# Fitting an antibody to a DUF2283 protein

How does a binder grip a surface where charged and greasy side chains sit close together? The target, a DUF2283 domain-containing protein from the SAR202 cluster, offers strands and loops that mix acidic groups with threonines, basic residues and hydrophobic spots. Covering any of them displaces water, and a buried charge generally needs a partner.

Target sequence: MKITYDQETDTITIRFKDVLVSESDELQEGMVADFDGEGNIVGLEIFEASKRVTQPQNLIFESKGHPVSGSAAA

Starting antibody Fv: VH: QVQLQQSGTELKKPGASVKISCKATGYTITTFDMEWIKQRPGHGLEWIGEIDPEDDDTNYNENFKGKATFTANTSSNTVYMQLSSLTSEDSAVYYCARTLGSGSIIYWGQGTLVTVSA VL: DIVMTQSQKFMSTSVGDRVSVTCKASQNVFFHLAWYQEKPGQSPKTLIYSIKRRLSGVPDRFTGSASGTDFTLTITNVQSEDLAEYFCQQFVQYPHTFGGGTKLEIK

Folding the sequences together gives this model.
Amino acid sequence: MKITYDQETDTITIRFKDVLVSESDELQEGMVADFDGEGNIVGLEIFEASKRVTQPQNLIFESKGHPVSGSAAA
Amino acid sequence: QVQLQQSGTELKKPGASVKISCKATGYTITTFDMEWIKQRPGHGLEWIGEIDPEDDDTNYNENFKGKATFTANTSSNTVYMQLSSLTSEDSAVYYCARTLGSGSIIYWGQGTLVTVSA
Amino acid sequence: DIVMTQSQKFMSTSVGDRVSVTCKASQNVFFHLAWYQEKPGQSPKTLIYSIKRRLSGVPDRFTGSASGTDFTLTITNVQSEDLAEYFCQQFVQYPHTFGGGTKLEIK
């Protein structure tokens, strides 16, 4: 999975899978999703991202393997 | 102020090779893909391929496999394209171009003229 | 390969006019469509990506639209500096392909 934010175009791009696009839809103004032939999302673009998400330059990714809350203290 | 500065005009003989540089300023080349585009008068624009400078992953147009080779030097923030076994059909202007993650070209280099003549 | 067809190679217009440059894809390219402007003696520059998204600094008299696989770049209030060749491109799949170009002349 690759996520990029281009500050100059204010665009977030997410590639979930590297497969052919079979369908595409603008889910709402400024959010375009691409899908494979089984209806799974494969790509997403968010335009004017500073107006649509909080702090598009700041990505927090947390990989939590357990339901135990001990990771919240880290 | 993203800028792509390409190397200068090249005059080559058939059978030679040429290596075109594309130096980026205003961003780090490992953050976005770089594409290469060929333009001959009367033939429009032709996509040669792309490189991801982070891991050197490349995708070539089938028409340019064996002709074009892309490399990147992250310490100099520069991408290169080498053209081998030059013929008169390789005489063109070549552009580097930076894309978004979707493949949209956002910035273009100034172009490099390559002339191949006997 | 996806073929991008710009059926009009040349167009002529006057300052203040409205002109539309058309581009047809041989199959669905969804939103993965861009328009480029190449002025005489200059490198191409991107005008529009994702069908309708203008790059910063591109005048709002340039608009992009689509109907199915038919794409249109519309220029309203044409200015003398719009003298250029205009290209469409798809980037939904490899190889990325360009239209053949449309040269706009200003009378």

Antibody residues are marked HC (heavy chain) or LC (light chain) and numbered sequentially along each chain; unmarked residues belong to the target. All structures and outcomes here are predictions, not measurements. Each variant is built on the running best and combines replacements, so no single one can take the credit or blame.

## HC CDR3 and the region around Asp6

Problem: What happens with asparagine in place of HC Arg98 and threonine in place of HC Leu100, both in CDR3?

Solution: The modelled interaction gets much weaker, and no reliable binding pose emerges. HC Arg98 forms a salt bridge with Asp6, while HC Leu100 rests against Asp6 and Thr11. The shorter, neutral replacements probably supply neither the charge nor the same cover.

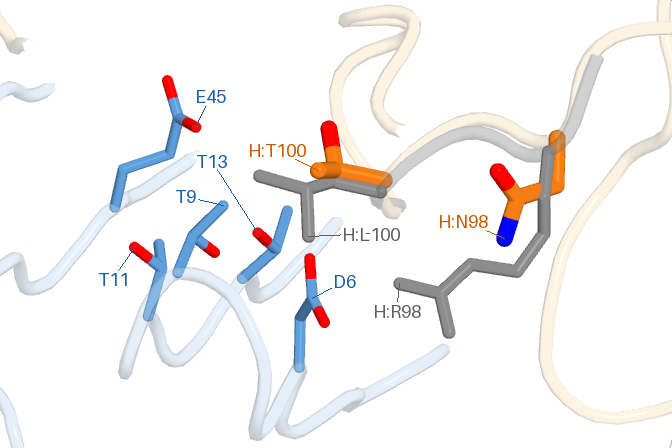
Threonine in place of HC Leu100 and asparagine in place of HC Arg98 near Asp6 and Thr11, with old side chains gray, new ones orange and target residues blue. In every panel, a dashed line is a polar contact in that particular model; only those that persist from model to model count as bonds in the text.

Problem: What about alanine in place of HC Gly101, phenylalanine in place of HC Tyr107 and aspartate in place of LC framework Tyr49?

Solution: The predicted interaction is far weaker, with the pose uncertain. Phenylalanine lacks the hydroxyl of HC Tyr107, which hydrogen-bonds to Glu8. Aspartate brings negative charge where LC Tyr49 meets Thr11 and Phe47, and alanine may crowd a spot close to Thr4 and Thr13.

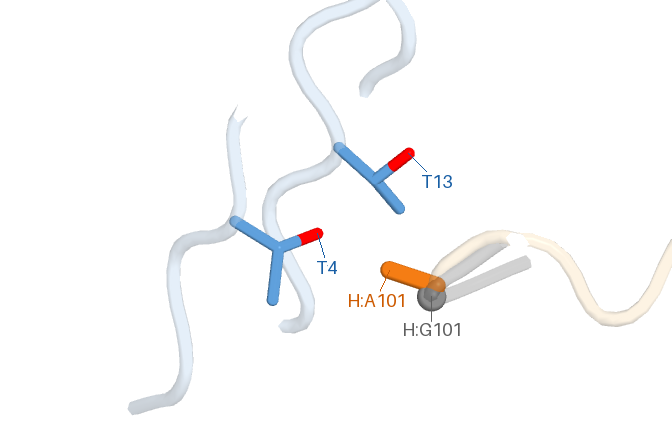
Alanine in place of HC Gly101, overlaid on the earlier pose beside Thr4 and Thr13.

Problem: How does the design fare with glycine in place of HC Ser102, asparagine in place of HC Tyr107 and isoleucine in place of LC Val92?

Solution: The modelled interaction strengthens, making this the running best. Glycine gives up a hydrogen bond to Glu45, but asparagine keeps one to Glu8 and isoleucine stays against Val21. HC Arg98 now pairs with Glu8 as well as Asp6, and the LC Phe31 backbone bonds to Ser24, gains that may explain the result.

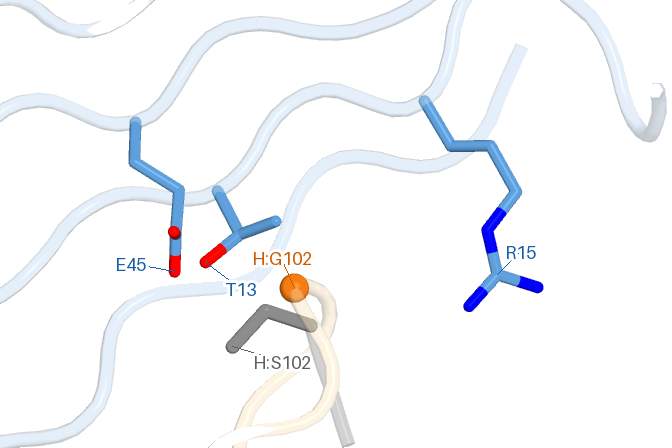
Glycine in place of HC Ser102, near Thr13, Arg15 and Glu45.

## The LC loops and the stretch from Val21 to Glu29

Problem: Across the LC loops, what follows from arginine in place of Phe31, glycine in place of Arg53 and histidine in place of Ile92?

Solution: A much weaker modelled interaction, without a dependable pose. In the running best, LC Phe31 covers Asp25, Glu26 and Val32, LC Arg53 lies on Phe47 among glutamates, and LC Ile92 meets Val21. Losing so much nonpolar surface plausibly outweighs any attraction from the new arginine.

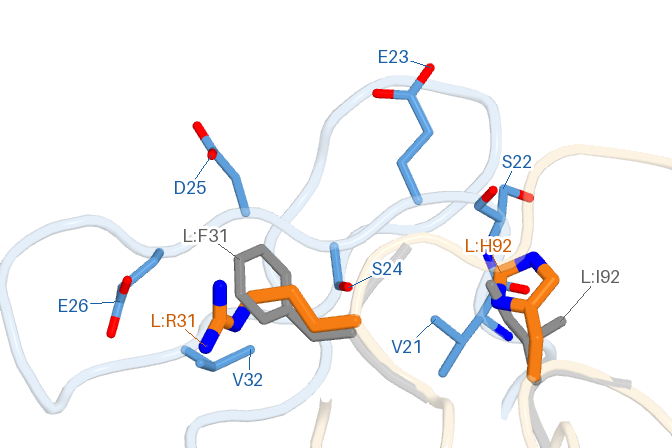
Arginine in place of LC Phe31 and histidine in place of LC Ile92, overlaid on the earlier pose near Val21 through Glu26 and Val32.

Problem: What is the effect of lysine in place of HC Arg98 and leucine in place of LC Phe30?

Solution: The predicted interaction weakens sharply. Leucine still touches Glu23 and Ser24, though LC Phe31 loses its backbone bond to Ser24. Lysine holds Asp6 but not Glu8, suggesting that arginine's broad guanidinium group is better at spanning these acids.

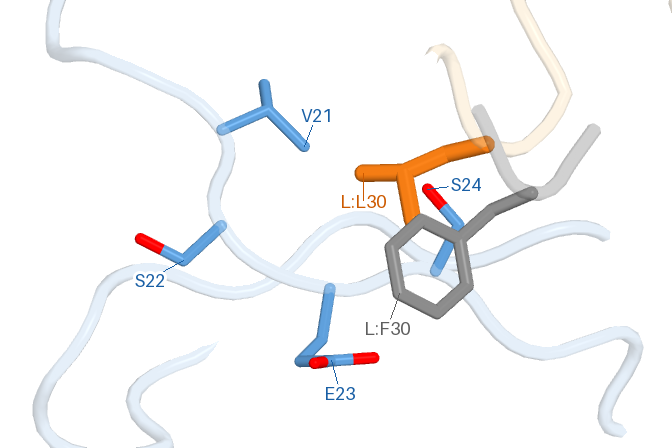
Leucine in place of LC Phe30, beside Val21 through Ser24.

Problem: What comes of glutamine in place of HC Leu100, alanine in place of LC His32 and threonine in place of LC Ile92?

Solution: The modelled interaction gets weaker. Glutamine trades contact with Thr11 for a hydrogen bond to Thr9. The smaller LC side chains let go of the target, costing the histidine's bond to Asp34 and the isoleucine's contact with Val21.

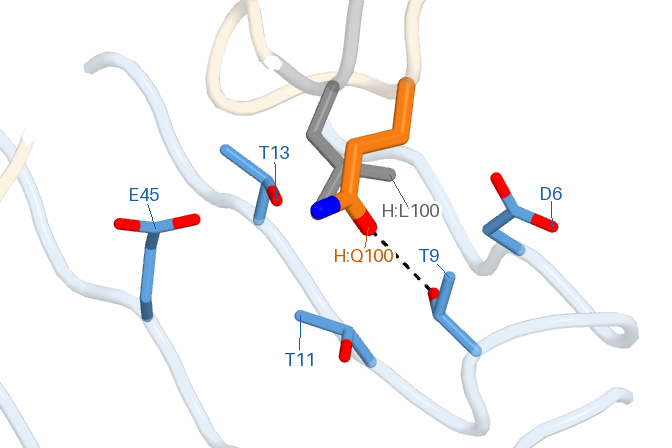
Glutamine in place of HC Leu100, near Asp6, Thr9 and Thr11.

Problem: How does the LC respond to glycine in place of Phe30, phenylalanine in place of Tyr49 and glutamine in place of Arg53?

Solution: The modelled interaction gets stronger, and these replacements join the running best. Glycine only grazes Ser24, while phenylalanine keeps contact with Thr9 and Phe47. Glutamine stays on Phe47 but surrenders salt bridges to Glu26, Glu29 and Glu48. It also removes a positive charge near the target's Arg52, which may help, although the contacts do not fully explain the gain.

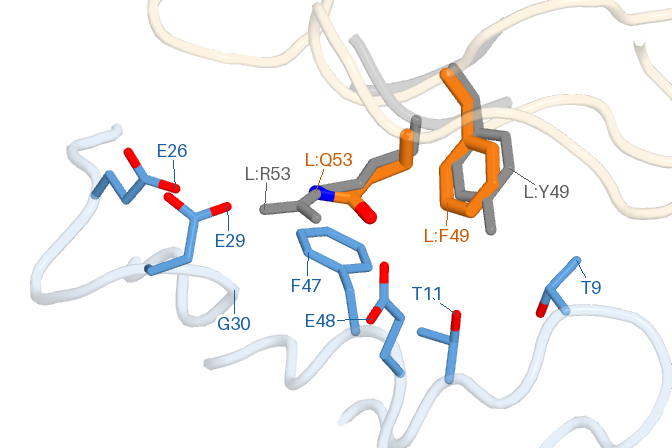
Glutamine in place of LC Arg53 and phenylalanine in place of LC Tyr49, around Thr9, Phe47 and nearby glutamates.

## The strand faces around Thr13 and Phe47

Problem: What happens with phenylalanine in place of HC Gly102, in CDR3, and alanine in place of LC Leu55, in CDR2?

Solution: A stronger predicted interaction makes this the running best. Where glycine merely brushes Thr13 and Glu45, the ring lies across Thr13, Ile14, Arg15, Val21, Asp34, Gly43 and Glu45, probably filling unused space. The HC Gly101 backbone also gains a bond to Arg15. Alanine sacrifices only a faint contact with Thr9.

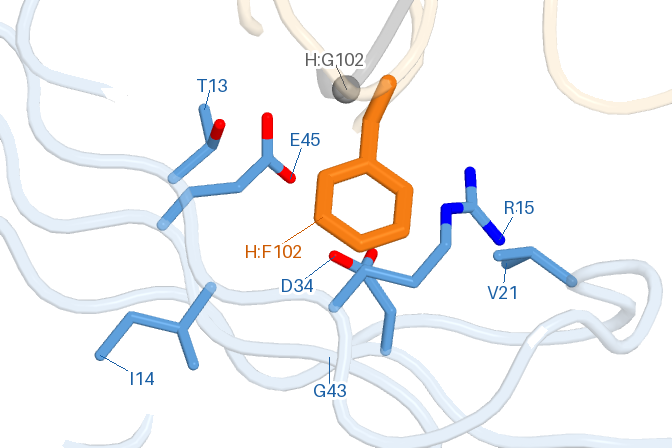
Phenylalanine in place of HC Gly102, among Thr13, Ile14, Arg15, Val21, Asp34, Gly43 and Glu45.

Problem: What about histidine in place of HC Asn107, tryptophan in place of LC Gln53 and arginine in place of LC Ile92?

Solution: The modelled interaction becomes far weaker. Histidine keeps the Glu8 bond, and tryptophan spreads beyond Phe47 to Glu29, Gly30 and Glu48. Arginine bonds to the Ser22 backbone but leaves Val21. The backbone bonds from HC Gly101 and LC Phe31 disappear, hinting that the added bulk disturbs the fit.

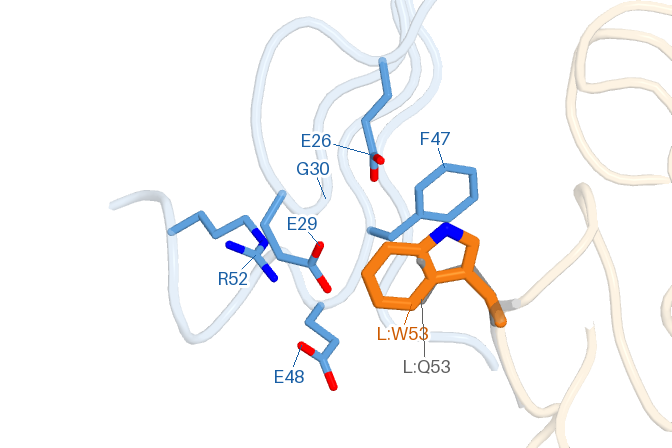
Tryptophan in place of LC Gln53, near Glu29, Gly30, Phe47 and Glu48.

Problem: How do tyrosine in place of HC Arg98 and tyrosine in place of LC Phe49 fare together?

Solution: They leave the predicted interaction much weaker. LC Tyr49 keeps the same contacts as phenylalanine. HC Tyr98 offers Asp6 a hydrogen bond but no salt bridge and misses Glu8, while HC Phe32 slips off Asp6. The lost charge is the likelier cause.

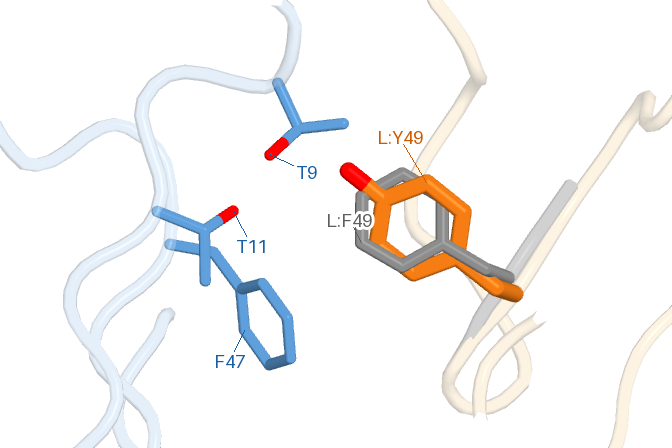
Tyrosine in place of LC Phe49, beside Thr9, Thr11 and Phe47.

Problem: What follows from asparagine in place of HC Gly101, leucine in place of HC Phe102 and glutamate in place of LC Asn28?

Solution: Here the modelled interaction weakens. Asparagine adds hydrogen bonds to Arg15 and the Lys2 backbone, but leucine fails to reach Ile14, Val21 and Asp34. Glutamate loses a faint contact with Glu23, perhaps through repulsion. The new bonds apparently do not offset these losses.

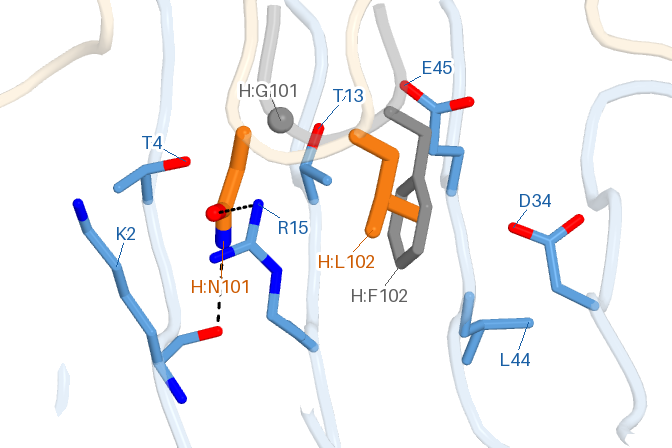
Leucine in place of HC Phe102 and asparagine in place of HC Gly101, near Lys2, Thr13, Arg15 and Glu45.

Problem: Around LC CDR2, what comes of isoleucine in place of Phe49, alanine in place of Ser50 and asparagine in place of Lys52?

Solution: The result is a far weaker modelled interaction. Isoleucine and alanine both stay on Phe47, but isoleucine misses Thr9. Neutral asparagine drops the lysine's salt bridges to Glu26 and Glu29, probably leaving that acidic patch without a countercharge.

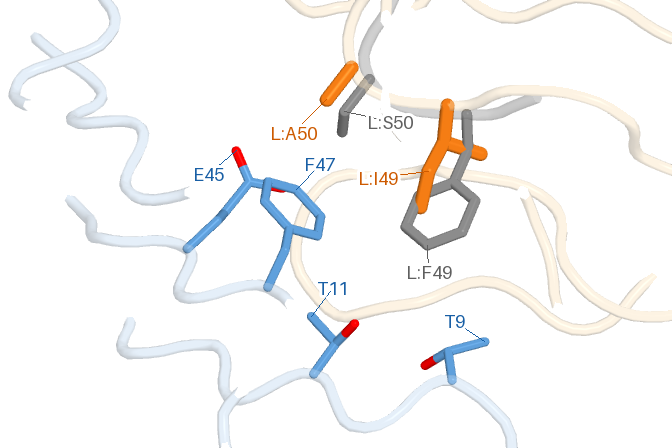
Isoleucine in place of LC Phe49 and alanine in place of LC Ser50, near Thr9 and Phe47.

## HC CDR3 and the region around Arg15

Problem: What is the effect of methionine in place of HC Phe102, isoleucine in place of LC Gly30 and tyrosine in place of LC Phe49?

Solution: The predicted interaction gets much weaker. Tyrosine adds a bond to Thr11, and isoleucine just skims Glu23. Methionine loses Ile14, Arg15, Val21 and Gly43, and the backbone bonds to Arg15 and Ser24 vanish. A flexible chain seems a poor substitute for the flat ring.

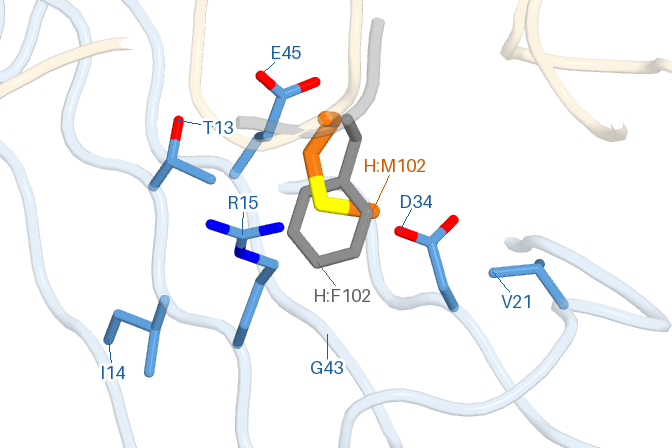
Methionine in place of HC Phe102, near Thr13, Arg15, Asp34 and Glu45.

Problem: What happens with tyrosine in place of HC Gly101 and methionine in place of HC Ile106?

Solution: The modelled interaction weakens greatly. Methionine keeps the Thr9 contact. Tyrosine presses against Lys2, Thr13 and Arg15, but the backbone bond to Arg15 goes and HC Phe102 leaves Ile14, suggesting a displaced loop.

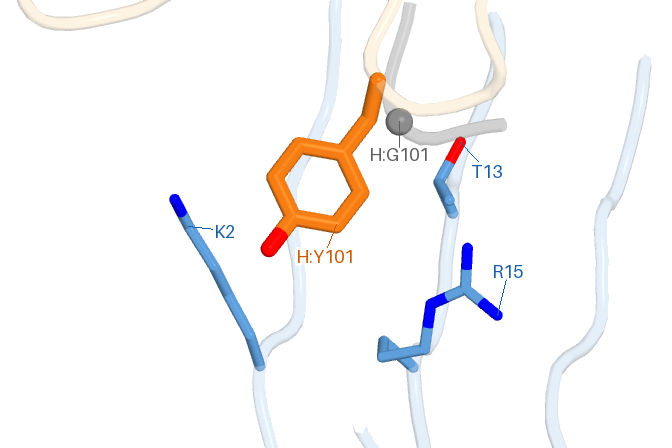
Tyrosine in place of HC Gly101, beside Lys2, Thr13 and Arg15.

Problem: What about tyrosine in place of HC Phe32, alanine in place of HC Gly101 and arginine in place of LC Lys52?

Solution: The predicted interaction is weaker. Tyrosine bonds to Asp6 but leaves Thr4, and LC Ile92 loses Val21. Alanine touches Thr13 while preserving the Arg15 bond, and arginine retains the lysine's salt bridges. These modest shifts offer no clear explanation.

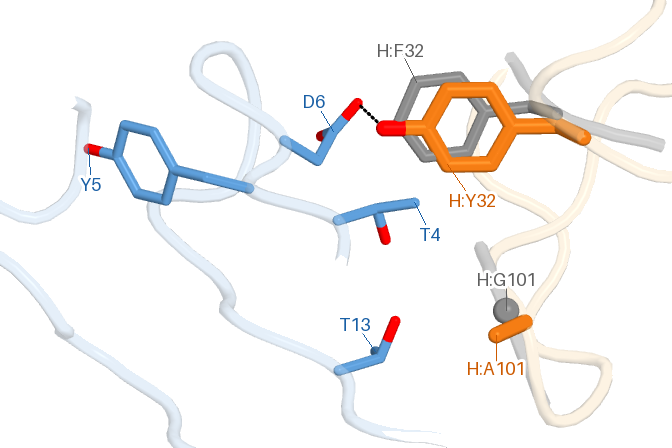
Tyrosine in place of HC Phe32 and alanine in place of HC Gly101, near Thr4, Asp6 and Thr13.

## The whole interface

The overall best, with a far stronger modelled interaction than the start, carries HC Phe102 and Asn107 with LC Gly30, Phe49, Gln53, Ala55 and Ile92.

Final sequence: VH: QVQLQQSGTELKKPGASVKISCKATGYTITTFDMEWIKQRPGHGLEWIGEIDPEDDDTNYNENFKGKATFTANTSSNTVYMQLSSLTSEDSAVYYCARTLGFGSIINWGQGTLVTVSA VL: DIVMTQSQKFMSTSVGDRVSVTCKASQNVGFHLAWYQEKPGQSPKTLIFSIKQRASGVPDRFTGSASGTDFTLTITNVQSEDLAEYFCQQFIQYPHTFGGGTKLEIK

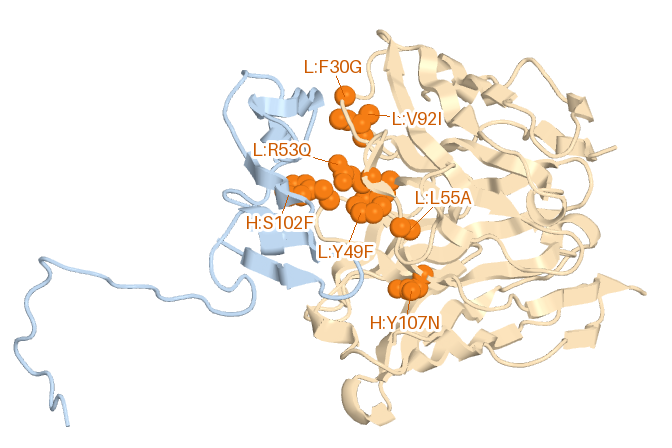
The final complex, with the target pale blue, the binder pale orange and side chains that differ from the start as orange spheres.

The predictions favor arginine at HC 98 to span Asp6 and Glu8, a hydrogen-bond donor at HC 107 for Glu8, and a positive charge at LC 52 for Glu26 and Glu29. They favor phenylalanine at HC 102 across the strands around Thr13, with glycine beside it at HC 101 bonding to Arg15. Nonpolar side chains appear to suit HC 100 over Thr11, LC 31 over Val32, LC 49 against Phe47 and LC 92 against Val21.

With the caveat that replacements come in groups, the predictions argue against neutralizing HC 98 or LC 52, enlarging HC 101, and swapping the HC 102 ring for an aliphatic chain. Extra hydrogen bonds or bulk seem a poor trade when they cost existing packing and backbone bonds.